# Nanobody mutations at the surface of a FeoA family protein

The target is a FeoA family protein from Croceitalea, or possibly one domain of it. FeoA proteins are small components of bacterial ferrous iron uptake systems.

Target sequence: MATVAELKKGQKGIIKEFSDAFLPIKLLELGCLPGNMVELVQVAPLKDPIYINVNGSHISIRRSVAAQIELDIIEDTPVL

The binder is a 118-residue nanobody, numbered sequentially rather than by an antibody scheme.

Starting sequence: EVQLQESGGGLVQAGGSLRLSCAASGSISRVLMHGWYRQAPGKQREVVAVILSRGKTHYVDSVKGRFTISRDNAKNTVYLQMNSLKPEDTAVYYCNVRLKGGGVYDEWGKGTLVTVSS

Co-folded model of the target and the binder:
Amino acid sequence: MATVAELKKGQKGIIKEFSDAFLPIKLLELGCLPGNMVELVQVAPLKDPIYINVNGSHISIRRSVAAQIELDIIEDTPVL
Amino acid sequence: EVQLQESGGGLVQAGGSLRLSCAASGSISRVLMHGWYRQAPGKQREVVAVILSRGKTHYVDSVKGRFTISRDNAKNTVYLQMNSLKPEDTAVYYCNVRLKGGGVYDEWGKGTLVTVSS
């Protein structure tokens, strides 16, 4: 199962599930909900944290947190 | 197309228990998540507990070990068992369902008041 932690810069996915019982509930409040799209926008120079766009909101999370967010990765979509 | 009705709220002394119910009616498409949220006076609505389509549950830290979310698919009903209630649990409790139809959307109940007296 792919997670947010496996996204490449500019890659998108649709959130499916959360893999750990202690996922910060705060992520749900920020929009990390099943069915929402996530895009990897940027990786910090030291490769952690990562910067994601979740349904229009830009947030910064640790890779360890990103690994708990299961998603279906979307194939590259042309920008028109 | 989906309607949610909460019940089970009321006034209870600290240390007591309540069980909230959320009955779903109408045309129910694929459920992604059920949730219980609460809103205390003057505060923003916060998530309390969720149950995902595969049955995994998540709770806000302040209710872990005291509250249990569960689902009865035969009755299209989601429950929140609230034990060891505290005055800070006083809020209007809303049930939510997140659905996949043509797109992803949320339906909300109208809320049920829980008051915990000290």
């Amino acid at each position: 199962m792919a997670t947010v932690a496996e996204l490449k810069k500019g890659q998108k996915g649709i959130i499916k599930e959360f893999s750990d019982a202690f996922l910060p509930i705060k992520l749900l409040e920020l929009g990390c909900l099943p069915g929402n799209m996530v895009e990897l926008v940027q990786v910090a120079p030291l490769k952690d944290p990562i910067y994601i766009n979740v349904n229009g909101s830009h947030i910064s999370i640790r890779r360890s947190v990103a690994a708990q967010i299961e998603l279906d990765i979307i194939e590259d979509t042309p920008v028109l | 197309e989906v309607q949610l009705q909460e019940s089970g709220g009321g006034l209870v002394q600290a240390g007591g228990s309540l069980r909230l119910s959320c009955a779903a009616s109408g045309s129910i498409s694929r459920v992604l998540m059920h949730g219980w949220y609460r809103q205390a006076p003057g505060k923003q609505r916060e998530v309390v507990a969720v149950i995902l389509s595969r049955g995994k549950t998540h709770y806000v830290d302040s209710v872990k070990g005291r509250f249990t979310i569960s689902r009865d698919n035969a009755k299209n009903t989601v429950y929140l068992q609230m034990n060891s209630l505290k005055p800070e649990d006083t809020a209007v409790y809303y049930c939510n369902v997140r659905l996949k139809g043509g797109g992803v959307y949320d339906e909300w109940g109208k809320g049920t008041l829980v008051t915990v007296s000290s």

The site on the target runs from strand residues Glu17 and Phe18, through a loop spanning Ser19 to Leu23, to a helix bearing Ile25, Leu28 and Glu29, and on to the stretch from Leu33 to Asn36. Initially, the binder's CDR2 covers the strand and neighbouring loop, its framework meets the helix, and CDR1 and CDR3 converge around target Pro34.

All structures and binding effects here are computed predictions, with no laboratory measurement behind them. Each candidate is built on, and compared with, the best design so far, the incumbent.

## Leu52Thr

This CDR2 mutation is predicted to be harmless, but offers no real gain. Threonine keeps leucine's packing against target Glu17 and Phe18 and adds a hydrogen bond to Glu17. Meanwhile, binder His58 reaches target Phe18, and binder Arg54 loses its backbone hydrogen bond to Glu17. The gains and losses may simply cancel, and the incumbent stays.

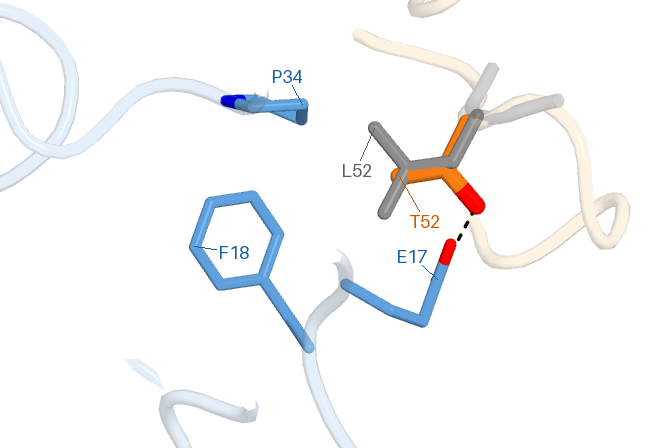
Leu52Thr beside target Glu17, Phe18 and Pro34, with the old side chain gray, the new one orange and target residues blue. Only one of the repeated predictions is pictured each time, with dashes for its possible hydrogen bonds; the text goes by what most predictions agree on, which may be fewer bonds.

## Arg98Lys

With this CDR3 mutation the modelled interface deteriorates sharply. Arginine lies against target Leu33 and hydrogen-bonds to Asn36 and the backbone of Pro34, whereas the lysine candidate cannot be placed reliably. Since the charge is preserved, what matters is probably arginine's reach and its flat guanidinium group, which can donate hydrogen bonds in several directions.

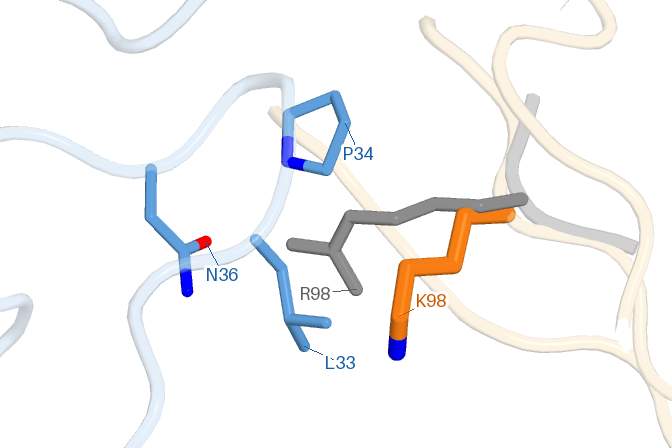
Arg98Lys laid onto the earlier design's pose, near target Leu33, Pro34 and Asn36.

## Leu52His + Arg54Lys

This CDR2 pair is predicted to be very harmful. In the incumbent, Leu52 rests on target Glu17 and Phe18, while Arg54 lies along Glu17 and makes a backbone hydrogen bond to it. The candidate has no dependable binding mode, so there are no new contacts to show which mutation is responsible.

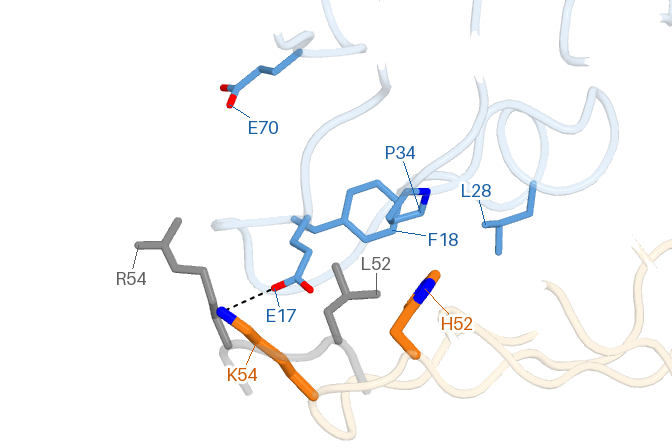
Leu52His + Arg54Lys with target Glu17, Phe18, Leu28, Pro34 and Glu70.

## Leu52Thr + His58Leu + Val104Pro

The modelled interface improves, and this candidate becomes the incumbent. In CDR2, His58 packed only against target Ala21, but leucine also reaches Phe18, Leu23 and Leu28, a hydrophobic patch well suited to it. Thr52 again hydrogen-bonds to target Glu17, and Pro104 in CDR3 takes over valine's contact with target Gly35.

Elsewhere, binder Lys56 gains target Asp20, binder Met33 leaves target Leu33, and binder Arg54 loses its backbone bond to Glu17. Leu52Thr alone made little difference, so Leu58 is a plausible source of the gain, although it cannot be separated from Pro104.

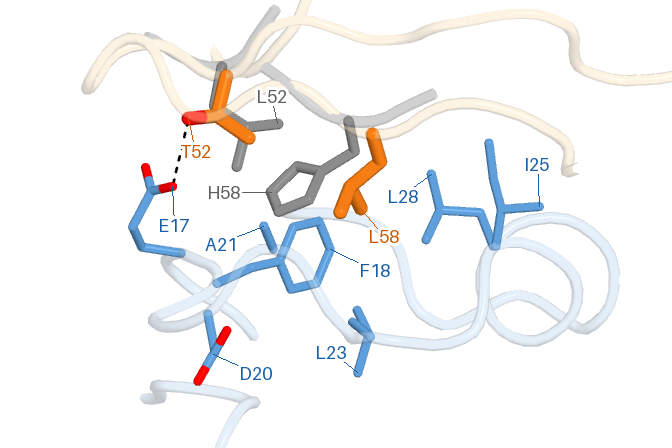
His58Leu and Leu52Thr against target Glu17, Phe18, Ala21, Leu23 and Leu28.

## Leu32Val

Shortening this CDR1 side chain is predicted to be severely harmful. Leucine packs against the ring of target Pro34, and with valine the model no longer settles on a convincing complex. Valine is also hydrophobic, but it branches closer to the backbone, so this position may need leucine's particular shape.

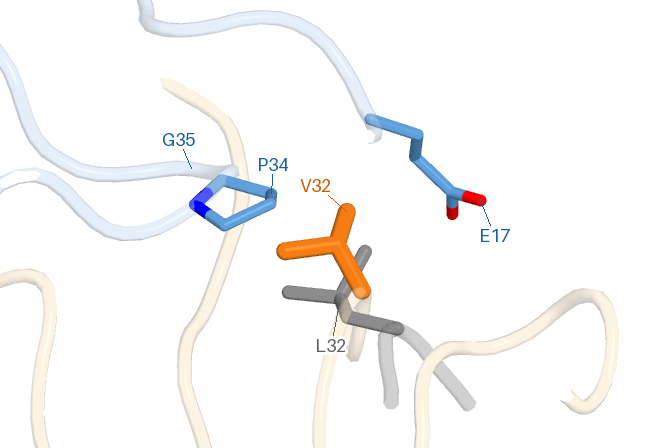
Leu32Val near target Glu17, Pro34 and Gly35.

## Thr52Leu + Lys56Ile + Leu58Ala

These CDR2 mutations make the modelled interface deteriorate badly. Leu52 keeps target Phe18 but gives up Glu17, and Ile56 meets target Ala21 where lysine lay on Ser19 and Asp20. Of the hydrophobic patch, Ala58 retains only target Leu23. Binder Ser53 gains a hydrogen bond to Glu17, but binder Val60 and Pro104 lose target Ile25 and Gly35, respectively. Thinner packing is a likely cause, though no single mutation can be blamed.

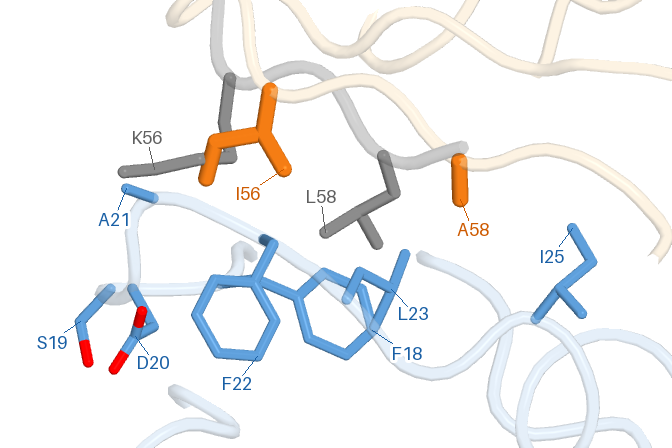
Leu58Ala and Lys56Ile beside target Phe18 through Leu23 and Ile25.

## Ser53Arg + Lys56Leu

Together, these CDR2 mutations are predicted to be helpful, and both are carried forward. Arg53, like the serine before it, only grazes target Glu17. Leu56 keeps lysine's contacts with target Ser19 and Asp20 and extends them to Phe18 and Ala21. Binder Arg54 gains a hydrogen bond to the Phe18 backbone, while binder Val60 slips off target Ile25. Broader coverage of the loop by a compact nonpolar side chain could explain the gain, but Arg53 may contribute too.

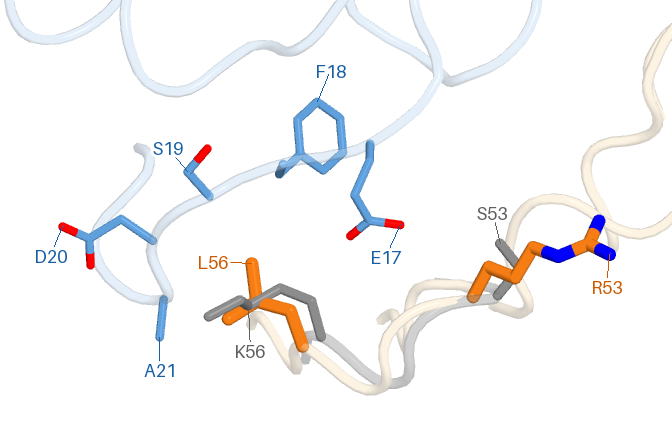
Lys56Leu and Ser53Arg along target Glu17, Phe18, Ser19, Asp20 and Ala21.

## His34Asn

The modelled interface improves with this CDR1 mutation, giving a new incumbent. Neither histidine nor asparagine makes a steady contact with the target, so direct contacts do not explain the result. The smaller residue might alter how neighbouring binder side chains sit.

In this incumbent's model, binder Met33 touches target Leu28, and binder Leu58 reaches target Ile25. Binder Arg53 and Arg54 make backbone hydrogen bonds to target Glu17, Arg54 forms a salt bridge with target Glu70, and framework Val47 makes a backbone hydrogen bond to target Glu29.

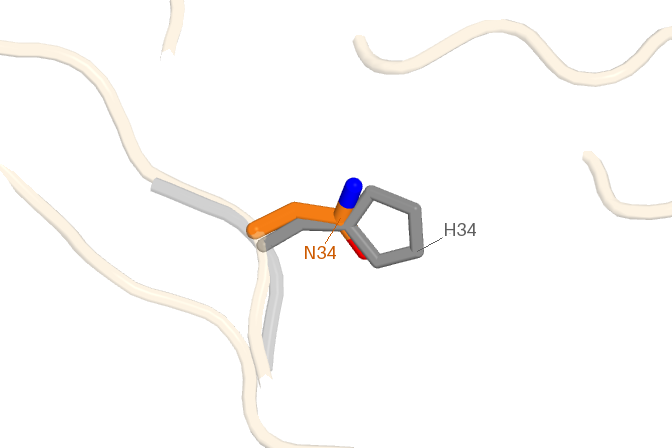
His34Asn, with no target residue close enough to be drawn.

## Arg53Asp + Leu56Ala

This pair is predicted to be strongly harmful. Asp53 loses the backbone hydrogen bond to target Glu17 and hardly meets it, while Ala56 merely brushes target Phe18 where leucine covered the loop. The nanobody shifts, and its Val47 loses target Ile25 and Glu29. Placing a carboxylate near Glu17 and removing nonpolar bulk are both reasonable suspects.

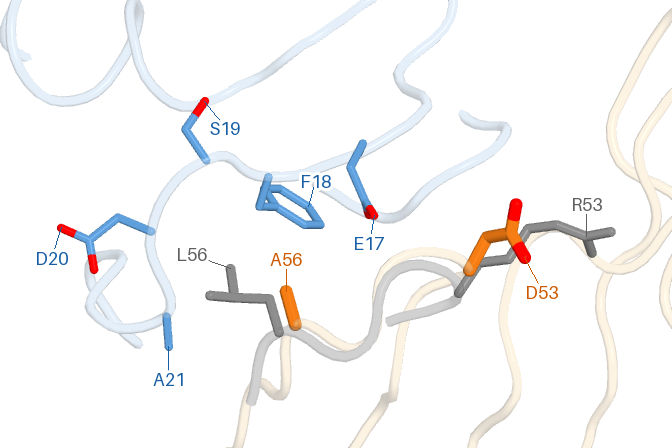
Leu56Ala and Arg53Asp beside target residues Glu17 through Ala21.

## Met33Val

A large deterioration of the modelled interface follows this CDR1 mutation. Methionine spans target Leu28 and Pro34, whereas valine reaches only Pro34. Binder Thr52 gains packing on target Glu17, but binder Val47 and Arg53 lose their backbone hydrogen bonds and binder Leu58 leaves target Ile25. Methionine's long, flexible chain seems to bridge parts of the site that valine is too short to connect.

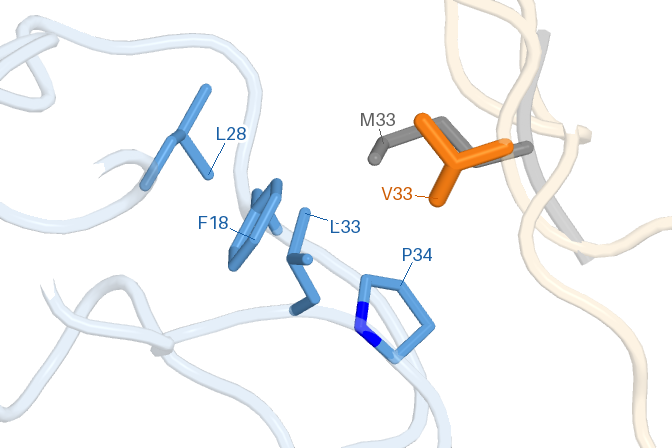
Met33Val among target Phe18, Leu28, Leu33 and Pro34.

## Arg54Asn + Leu56Ile + Arg98Tyr

The combination is predicted to be highly harmful, and yields no trustworthy complex. Asparagine lacks the charge and length with which Arg54 pairs with target Glu70. Isoleucine reshapes the side chain covering target Phe18 through Ala21, and tyrosine cannot readily copy Arg98's hydrogen bonds to target Pro34 and Asn36. The earlier Arg98Lys result suggests that losing this arginine could be enough, leaving the other mutations unresolved.

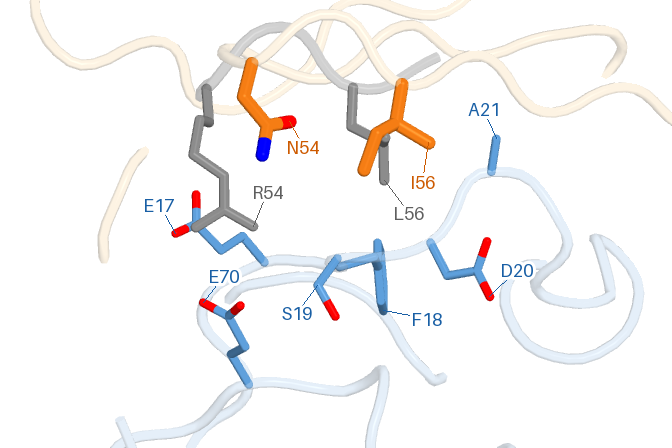
Leu56Ile and Arg54Asn with target Glu17 through Ala21 and Glu70.

## Thr52Leu + Arg53Ser + Pro104Val

Restoring these starting residues is predicted to be harmful. Leu52 packs against target Glu17, Phe18 and Pro34 but cannot make threonine's hydrogen bond. Ser53 still hydrogen-bonds to Glu17, and Val104 still covers target Gly35. Farther away, binder Met33 trades target Leu28 for Leu33, binder Leu58 loses target Leu23, and binder Val47 loses its bond to target Glu29. The cost may lie in how the whole nanobody is seated, despite the extra packing at position 52.

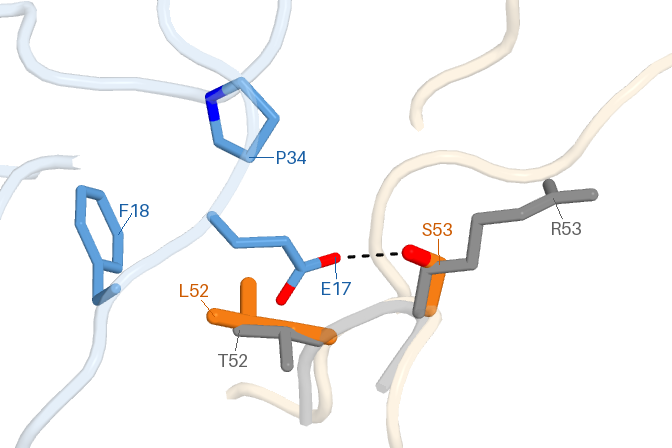
Thr52Leu and Arg53Ser near target Glu17, Phe18 and Pro34.

## Leu32Thr + Leu58Pro

Here the modelled interface deteriorates greatly. Thr32 still touches target Pro34, but Pro58 keeps only Ile25 of the target patch that leucine filled. Binder Thr52 loses target Glu17 and Phe18, and binder Val47 loses its bond to target Glu29, although binder Arg54 gains a salt bridge with Glu17. Proline has little reach and constrains the backbone, while threonine shares valine's shape, so either mutation could be costly.

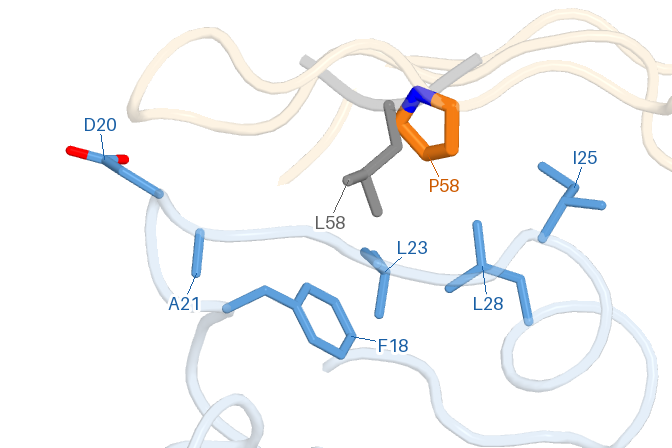
Leu58Pro facing target Phe18, Asp20, Ala21, Leu23, Ile25 and Leu28.

## Leu58Arg

On its own, this mutation is predicted to be very harmful. Arginine packs on target Ala21 and hydrogen-bonds to the backbone of Asp20 and Ala21, but abandons Phe18, Leu23, Ile25 and Leu28. Binder Met33 also loses target Leu28, and binder Val47 and Arg54 lose hydrogen bonds to target Glu29 and Phe18, respectively. Polar contacts at the rim appear to be a poor exchange for filling the hydrophobic patch.

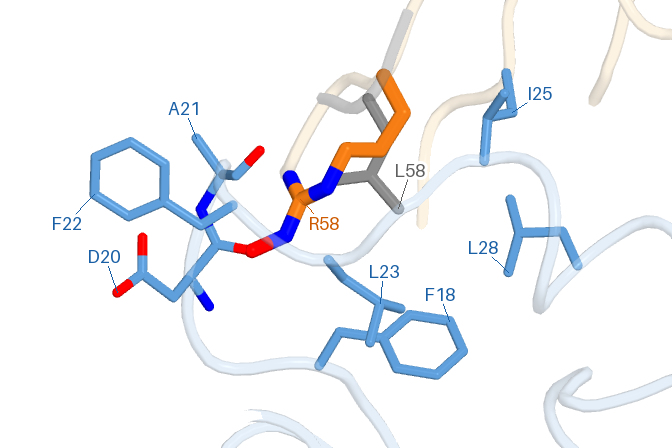
Leu58Arg beside target Phe18, Asp20, Ala21, Phe22, Leu23, Ile25 and Leu28.

## Leu32Phe + Arg54Gln

The modelled interface deteriorates severely, and the nanobody's position becomes uncertain. Phenylalanine puts a bulkier ring where leucine met target Pro34. Glutamine can hydrogen-bond, but cannot reproduce Arg54's salt bridge with target Glu70. Crowding and lost charge pairing are both possible, and this candidate does not distinguish them.

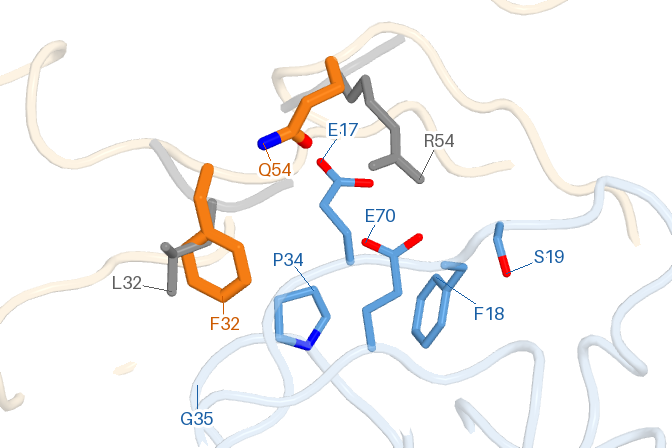
Arg54Gln + Leu32Phe laid onto the earlier design's pose, near target Glu17, Phe18, Pro34 and Glu70.

## Arg98Asp

Reversing this charge is predicted to be extremely harmful, again leaving no credible complex. Aspartate is too short to follow arginine along target Leu33, and its side chain cannot donate a hydrogen bond to the Pro34 carbonyl. Lysine also fares badly, so arginine's geometry probably matters beyond its charge.

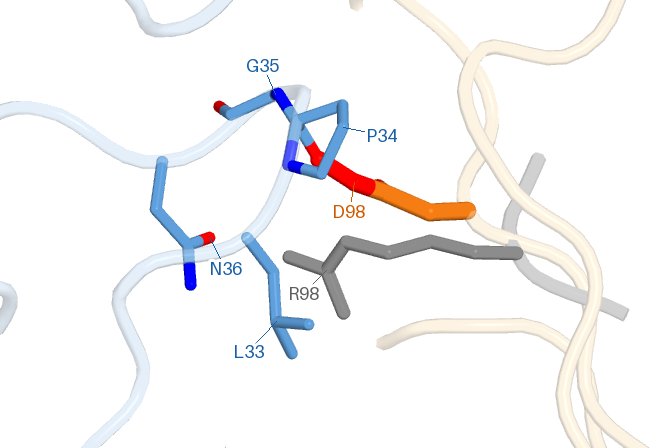
Arg98Asp near target Leu33, Pro34, Gly35 and Asn36.

## Thr57Gln + Leu58Pro

With this CDR2 pair, the modelled interface deteriorates markedly. Gln57, like threonine, only skims target Ala21. Pro58 makes faint contact with target Ala21, Leu23 and Ile25 and none with Phe18 or Leu28, and binder Met33 also loses Leu28. The emptied patch echoes Leu58Arg and makes proline the likelier cause, although it is never tried alone.

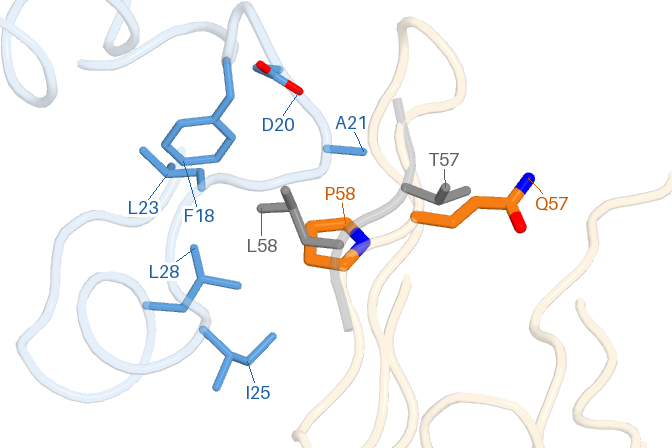
Leu58Pro and Thr57Gln beside target Phe18, Ala21, Leu23, Ile25 and Leu28.

## What the target asks of a binder

The best design carries His34Asn + Leu52Thr + Ser53Arg + Lys56Leu + His58Leu + Val104Pro. Its interface is modelled with confidence and is predicted to be far better than the starting one.

Final sequence: EVQLQESGGGLVQAGGSLRLSCAASGSISRVLMNGWYRQAPGKQREVVAVITRRGLTLYVDSVKGRFTISRDNAKNTVYLQMNSLKPEDTAVYYCNVRLKGGGPYDEWGKGTLVTVSS

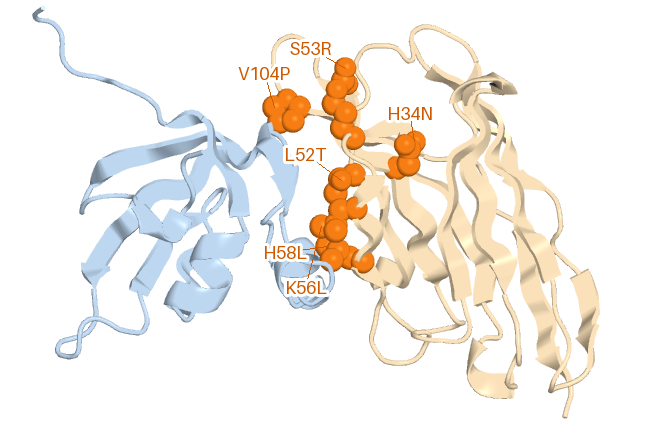
The final complex, with the target pale blue, the binder pale orange and side chains that differ from the start as orange spheres.

The predictions favor a well-fitted hydrophobic core. Binder Leu58 fills the patch formed by target Phe18, Ala21, Leu23, Ile25 and Leu28, with binder Leu56 covering the adjacent loop. Binder Met33 spans target Leu28 and Pro34, and binder Leu32 also rests on Pro34. The binder's Val47, Val50 and Val60 meet the target helix, but are never varied.

Around that core, the predictions favor specific polar partners. Binder Arg98 has the clearest support, bonding to target Asn36 and the Pro34 backbone. Binder Arg54 engages target Glu17, Phe18 and Glu70, though its replacements are only tried in combination. Thr52, Arg53 and Pro104 likewise enter the design alongside other mutations, whereas Asn34 is predicted to help by itself without a steady target contact.

The predictions argue against shortening the binder's hydrophobic side chains at 32 and 33, putting arginine at 58, or replacing Arg98, even with lysine. With less certainty, they also disfavor alanine or proline at 58, alanine at 56, an acid at 53 and any of the tested replacements for Arg54.